# Designing a minibinder against S-adenosylmethionine decarboxylase

Target, S-adenosylmethionine decarboxylase from Pseudomonadota: MKNLAPEVFRQRLLIEGKYEIEVHVETVHQFFDALLSGLEANAAGDAIVNSSIGQGKPENQGIEAFIPLIESGVALYTWELSGFISLIIYTCKAFDENKALKIVEEFFQLSQMEFKSF

Starting binder: GKSMKEQGKEIFKTAKTGEEAAEKMKALMKKYGYEEDFEKIMKILEKHPVSEKFFIGSFKRLFAIFLINQ

Computed backbone of the complex, before any changes:
Amino acid sequence: MKNLAPEVFRQRLLIEGKYEIEVHVETVHQFFDALLSGLEANAAGDAIVNSSIGQGKPENQGIEAFIPLIESGVALYTWELSGFISLIIYTCKAFDENKALKIVEEFFQLSQMEFKSF
Amino acid sequence: GKSMKEQGKEIFKTAKTGEEAAEKMKALMKKYGYEEDFEKIMKILEKHPVSEKFFIGSFKRLFAIFLINQ
């Protein structure tokens, strides 16, 4: 992938995993608070956390969430029946990726985790 | 001797109610000088309440995050 703007700092971490805990709207709100505290990041607005019926397709039911951060954002999706979570931390400020991975793994009790920094 | 991490795991394993877990975790974290961090965890739990049967699990996971941050 070409870097079209080398002078613009960007750090992006995609994290995916399998979880066995129950994940509800309030669970994701707790996660965002814990993640921001751990990464020493500040919200730029209220988190949006919605439970989705997946357009009537049970395999698509889950959480759709986003929290804006100062010069950043975190998008998070779950697939309830699969026990699958996918989230991306997109920042214009450096953050500790190993800490982010540990927080996600511990908070969701992931049995499997994959990630990509890009 | 048992670490704070090990003592915390025992509290979450043996507490019968969320109230008992919170009381014992407050005492434990205060003993190790982390009363302010205990209050931060409680603020998250109170701001974003889960049902009673999930409370101890949420507390345990937030405590694990606190330990990561140390």
């Amino acid at each position: 992938m070409k870097n079209l703007a080398p002078e613009v700092f960007r750090q992006r971490l995609l994290i995916e995993g399998k979880y066995e805990i129950e994940v509800h709207v309030e669970t994701v709100h707790q996660f965002f608070d814990a993640l921001l505290s751990g990464l020493e990041a500040n919200a730029a607005g209220d988190a949006i956390v919605n439970s989705s019926i997946g357009q009537g397709k049970p395999e698509n039911q889950g959480i759709e969430a986003f929290i804006p951060l100062i010069e950043s954002g975190v998008a998070l999706y779950t697939w309830e029946l699969s026990g699958f979570i996918s989230l991306i931390i997109y920042t214009c400020k450096a953050f500790d990726e190993n800490k982010a991975l540990k927080i996600v793994e511990e908070f969701f009790q992931l049995s499997q985790m994959e990630f990509k920094s890009f | 001797g048992k670490s704070m991490k090990e003592q915390g795991k025992e509290i979450f394993k043996t507490a019968k109610t969320g109230e008992e877990a919170a009381e014992k975790m407050k005492a434990l974290m205060k003993k190790y000088g982390y009363e302010e961090d205990f209050e931060k965890i409680m603020k998250i739990l109170e701001k974003h309440p889960v049902s009673e049967k999930f409370f101890i699990g949420s507390f345990k996971r937030l405590f694990a995050i606190f330990l990561i941050n140390q």

All structures and effects described here were computed, not measured in an assay.

## The end of helix 4

The first candidate carried Ile68Val in binder helix 4, and computed binding went down against the starting design, which remained the reference. Isoleucine had rested against the target's Lys102 and Glu106, whereas valine reached only Lys102. The missing methyl group probably helped cover the nonpolar stem of that glutamate.

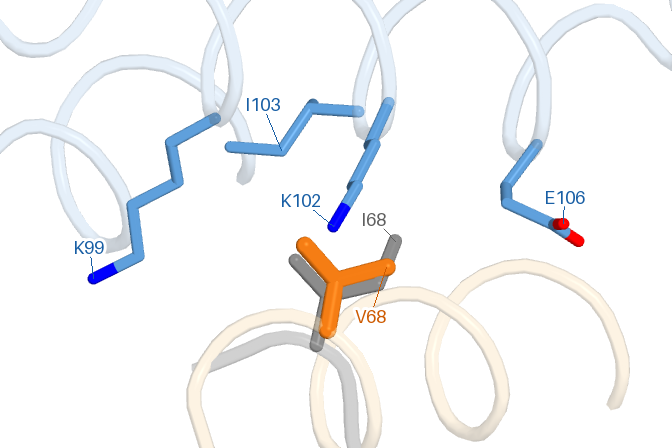
Ile68Val near target Lys102 and Glu106, with the old side chain gray, the new one orange and target residues blue. The close-ups each come from a single predicted structure, whose polar contacts are dashed; only those that persist from model to model count as bonds in the text.

## Helix 3 and the adjoining loop

Ile44Tyr, Lys47Asn and His48Arg together had a strongly negative predicted effect. In helix 3, Ile44 had lain against target Gln30 and Asp33, and Lys47 had formed a salt bridge with Asp33. His48, in the following loop, had touched target Glu26, His29 and Gln30, hydrogen bonding to Asp33 and making a backbone hydrogen bond with Gln30. The candidate could not be placed reliably, and no single change could be blamed.

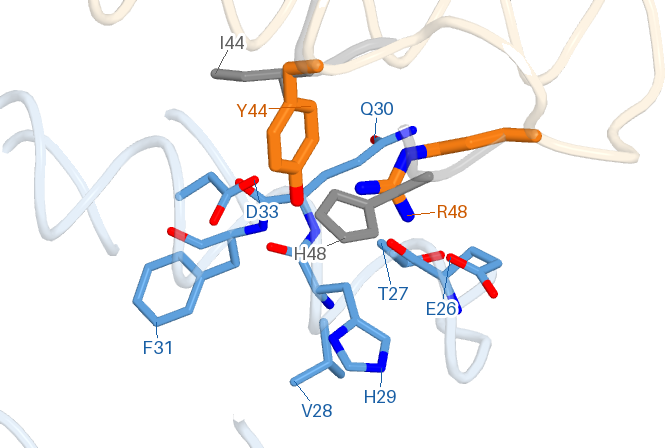
His48Arg and Ile44Tyr overlaid on the reference pose, near target Glu26, Gln30 and Asp33.

With Pro49Val, Val50Leu and Leu62Asn, computed binding fell sharply. The two loop residues had only grazed target Glu26 and, for Val50, Gln30, while Leu62 in helix 4 had leaned on target Phe107. No dependable pose emerged. A polar amide may have suited that aromatic ring poorly, though losing proline could also have loosened the loop.

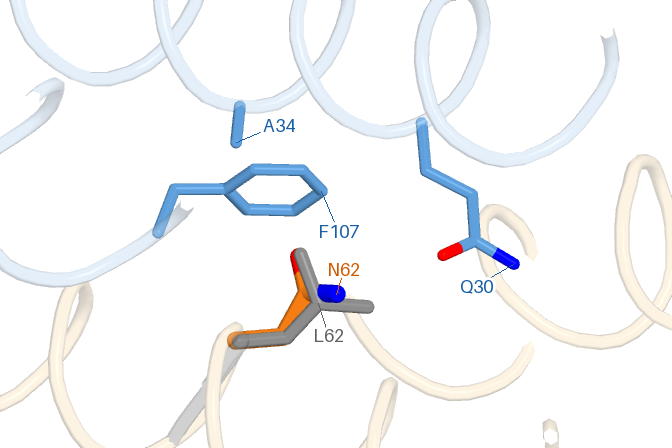
Leu62Asn overlaid on the reference pose, beside target Gln30, Ala34 and Phe107.

## The Phe107 patch and the Asp33 side

Ile65Phe, in helix 4, sent computed binding far down. Isoleucine had nestled among the target's Ala34, Ile103 and Phe107. Phenylalanine kept the hydrophobic character but left the pose uncertain, suggesting that this patch lacked room for a ring.

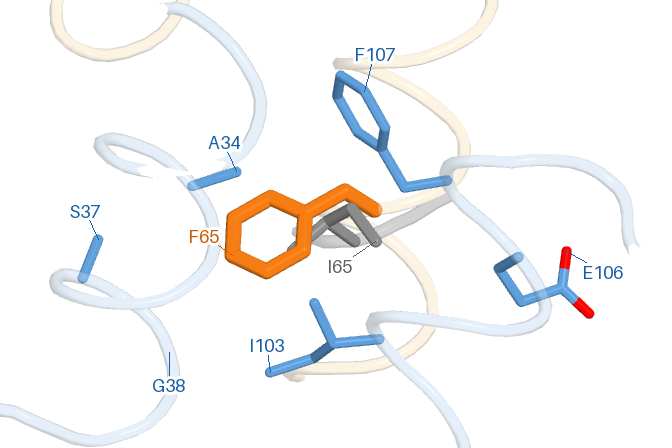
Ile65Phe among target Ala34, Ile103 and Phe107.

The predicted effect of the single loop change His48Gln was also strongly negative, with no convincing placement of the binder. Glutamine can hydrogen bond, but its flexible chain apparently could not replace a flat ring that both lay against the target helix and bonded to its Asp33.

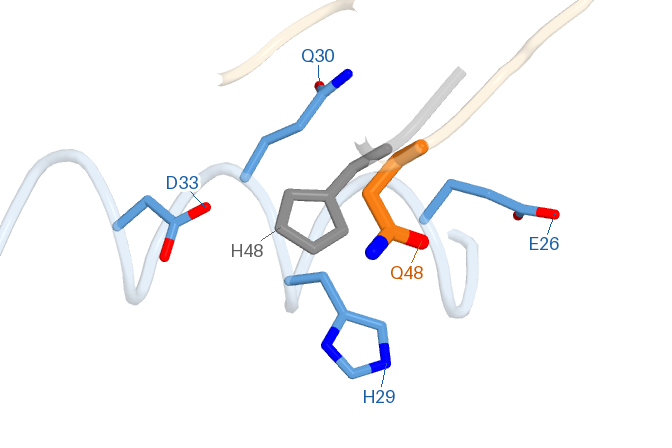
His48Gln beside target Glu26, His29, Gln30 and Asp33.

Next came Ile44Lys, Lys47Asn and Phe54Asn, and computed binding dropped steeply. Phe54, in helix 4, had rested on the target's loop residues Glu22 and His24. The candidate gave up two hydrophobic side chains and the charge that paired with target Asp33. Without a trustworthy pose, these losses could not be separated.

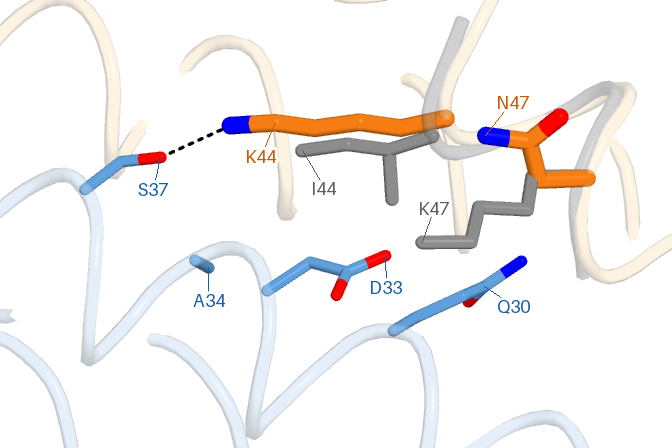
Ile44Lys and Lys47Asn facing target Gln30, Asp33 and Ala34.

Leu62Thr alone had a large negative predicted effect, and the binder's position became uncertain. Threonine is shorter and more polar than leucine, and less comfortable in a helix. Like the earlier asparagine, it probably offered target Phe107 too little nonpolar surface.

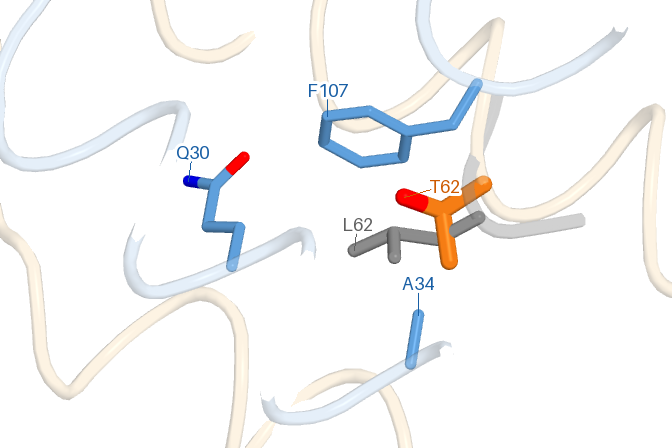
Leu62Thr overlaid on the reference pose, near target Ala34 and Phe107.

## Around Gln30 and the neighboring target loops

Combining Leu45Arg, His48Asn and Ala64Leu lowered computed binding greatly. Position 45 in helix 3 still only brushed target Gln30, as did position 64 in helix 4 with target Glu106. Asn48 kept the contacts with target Glu26 and His29 and the backbone bond with Gln30, but lost the packing on Gln30 and the hydrogen bond to Asp33. Those losses were a plausible cause, although the other changes may have contributed.

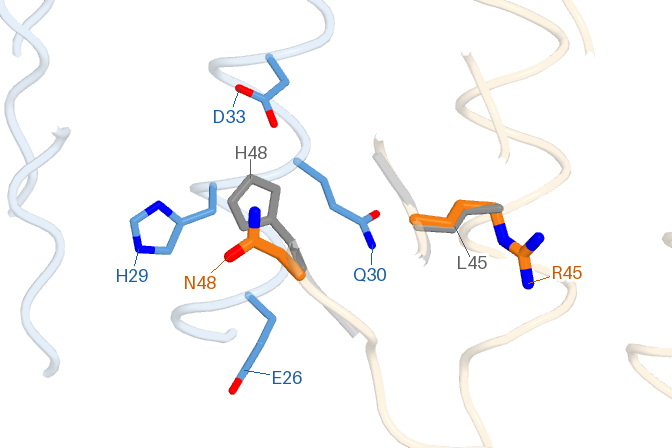
His48Asn and Leu45Arg near target Glu26, His29, Gln30 and Asp33.

For Phe54Trp, Ser58Gln and Arg61Tyr, all in helix 4, the predicted effect was heavily negative. Ser58 had hydrogen bonded to target Gln30. Arg61 had stretched across target Ile21, Phe107 and Gln109 and bonded to the Phe107 backbone. Three bulkier side chains may have crowded this face, but the pose was too uncertain to tell.

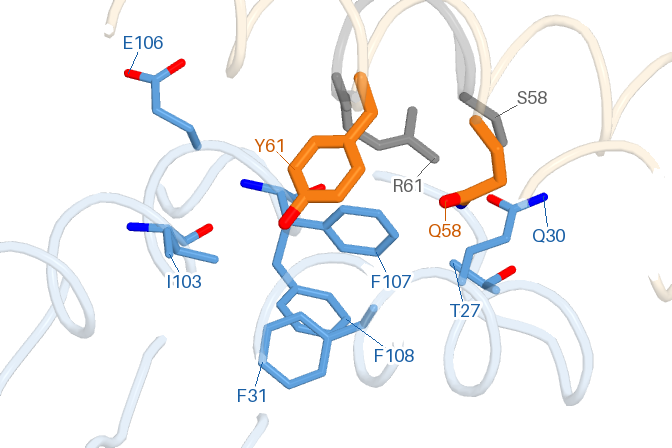
Arg61Tyr and Ser58Gln overlaid on the reference pose, near target Thr27, Gln30 and Phe107.

Computed binding went down with Leu45His. Both side chains made only glancing contact with target Gln30, so the contacts did not explain the result. Leucine may have helped support the binder's own fold.

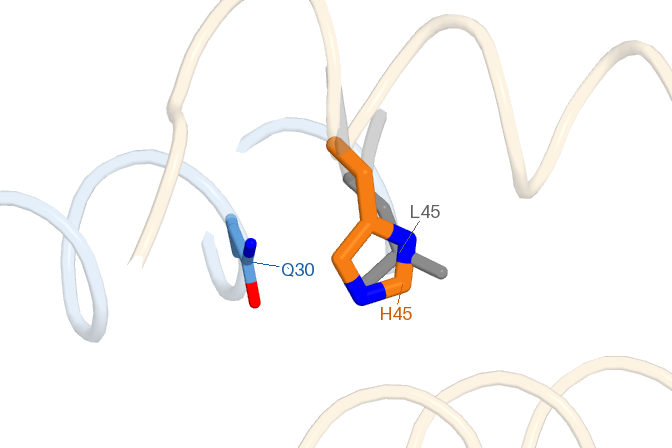
Leu45His next to target Gln30.

Leu45Tyr, Pro49Ile and Arg61Val produced a steep fall in computed binding. The first two positions had been marginal at the interface, whereas Arg61 had supplied both packing and a hydrogen bond. Valine's side chain cannot make such a bond, but with three changes and no reliable pose, the cause stayed open.

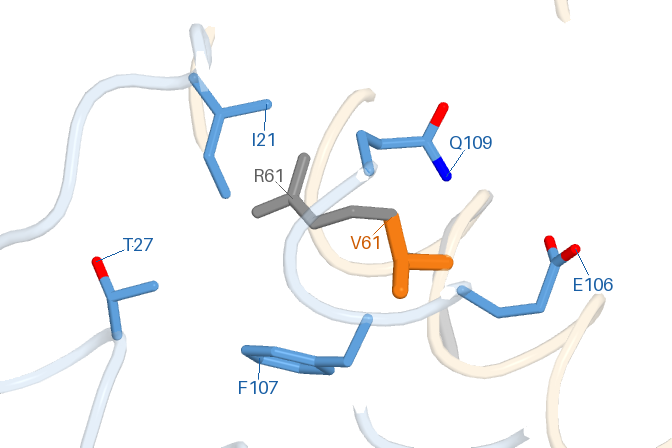
Arg61Val overlaid on the reference pose, near target Ile21, Phe107 and Gln109.

The candidate with His48Ala, Phe54Leu and Ile65Ala showed a large negative predicted effect and had no well-defined pose. It trimmed side chains facing three target patches, around Asp33, His24 and Ile103. Removing the histidine ring may have been enough, given the glutamine result.

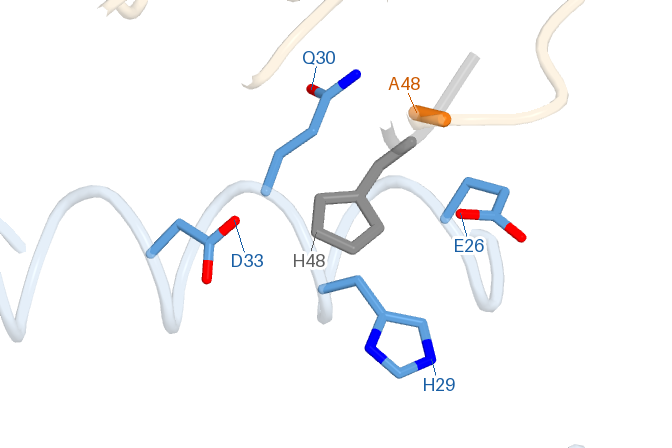
His48Ala overlaid on the reference pose, beside target Glu26, His29, Gln30 and Asp33.

Met42Ile, His48Tyr and Arg61Ser likewise took computed binding far down. Met42, in helix 3, had made no consistent target contact. Tyrosine kept a ring at position 48, but a larger one with different hydrogen-bonding geometry, while serine shortened position 61. The binder could not be positioned with confidence, and the changes could not be judged individually.

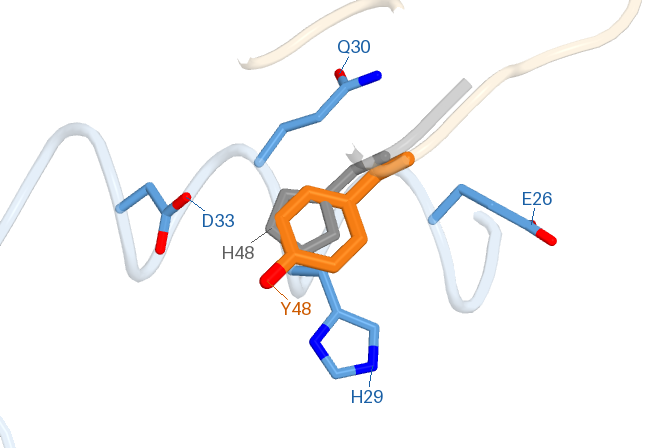
His48Tyr beside target Glu26, His29, Gln30 and Asp33.

## The helix 4 face and its surroundings

With Ile65Val, computed binding went up, and this candidate replaced the starting design as the reference. Valine stayed against target Ile103 and Phe107 but no longer touched Ala34. Together with the phenylalanine result, this suggested a tight site where a smaller branched side chain let the helix settle more comfortably.

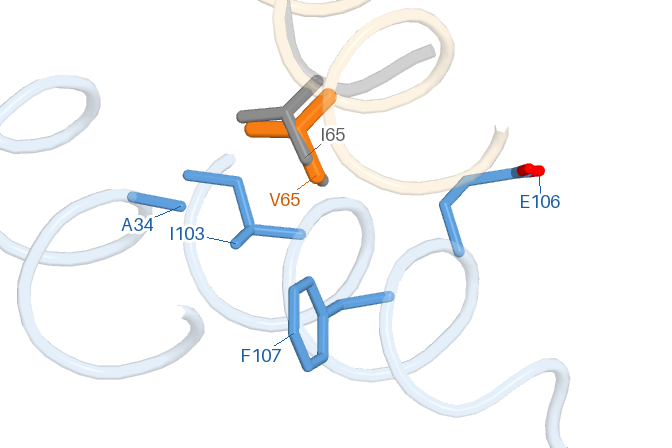
Ile65Val among target Ala34, Ile103 and Phe107.

Adding Ile44Met, Pro49Phe and Ser58Met to that reference had a strongly negative predicted effect, so they were not kept. The pose was again unreliable. Methionine could not reproduce the hydrogen bond from Ser58 to target Gln30, although altered packing at position 44 or the loss of the loop proline could also have mattered.

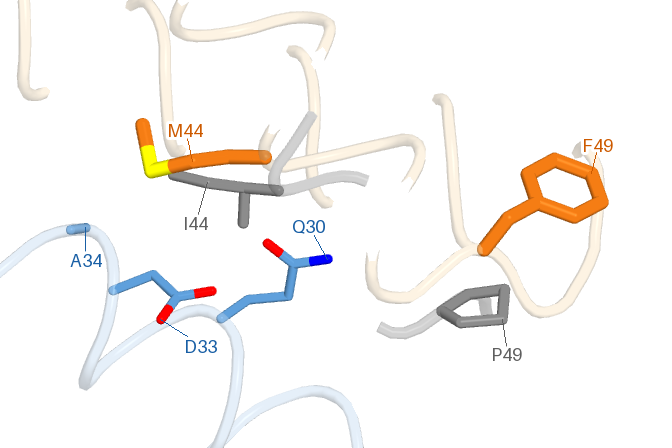
Ile44Met and Pro49Phe with target Gln30, Asp33 and Ala34.

Phe54Asp, Arg61Ser and Ile68Val together raised computed binding over the Val65 reference, and all three were kept. Phe54 had touched only target Glu22 in that reference, and aspartate instead hydrogen bonded to target His24. Ser61 gave up target Ile21 and Gln109 but still lay against Phe107 and bonded to its backbone, so arginine's length was not needed for that bond. Val68 lost target Ile103 while keeping Lys102 and Glu106. The binder's His48 also regained packing on target Glu26, and its Ala64 settled against target Glu106.

Shorter side chains may have allowed a closer fit, but no one change could take the credit. Ile68Val had lowered computed binding on its own and Arg61Ser had appeared in a discarded candidate, so their effects may have depended on the surrounding residues.

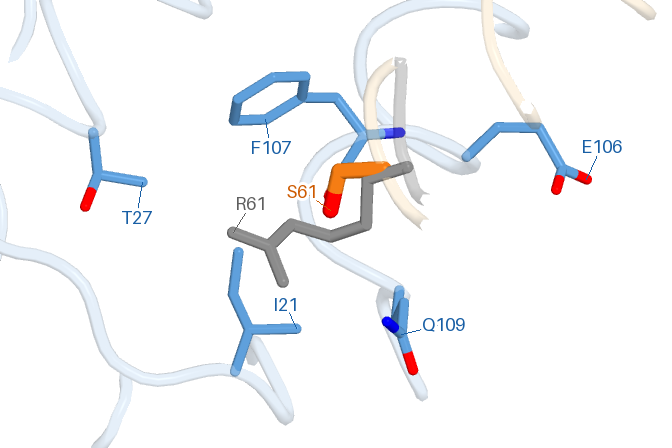
Arg61Ser near target Ile21, Phe107 and Gln109.

## What the target wants from a binder

The best design carried Phe54Asp, Arg61Ser, Ile65Val and Ile68Val. Its computed binding was far above that of the start, and its interface was predicted with confidence.

Final binder: GKSMKEQGKEIFKTAKTGEEAAEKMKALMKKYGYEEDFEKIMKILEKHPVSEKDFIGSFKSLFAVFLVNQ

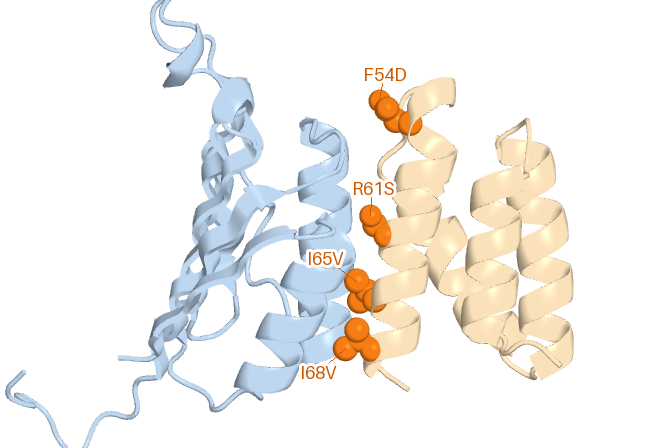
The final complex, with the target pale blue, the binder pale orange and the changed side chains as orange spheres.

Around target Gln30 and Asp33, the predictions favored keeping the binder's Ile44 for packing, Lys47 for the salt bridge, Ser58 for a hydrogen bond and His48 for both packing and bonding. Every candidate that replaced His48 fared much worse, while the other three were only changed in combinations.

Against target Ile103 and Phe107, the predictions favored aliphatic side chains of the right size: leucine at binder position 62 and valine at 65. Compact residues completed this face, with Ala64, Val68 and Asn69 meeting target Glu106, Lys102 and Lys99. Asp54 and Ser61 supplied short-reach hydrogen bonds to target His24 and the Phe107 backbone, though they were favored only as a set with Val68.

The predictions argued against a polar residue at binder position 62, an aromatic ring at 65, any tested substitute for His48, and treating Leu45 as free to change simply because it hardly met the target.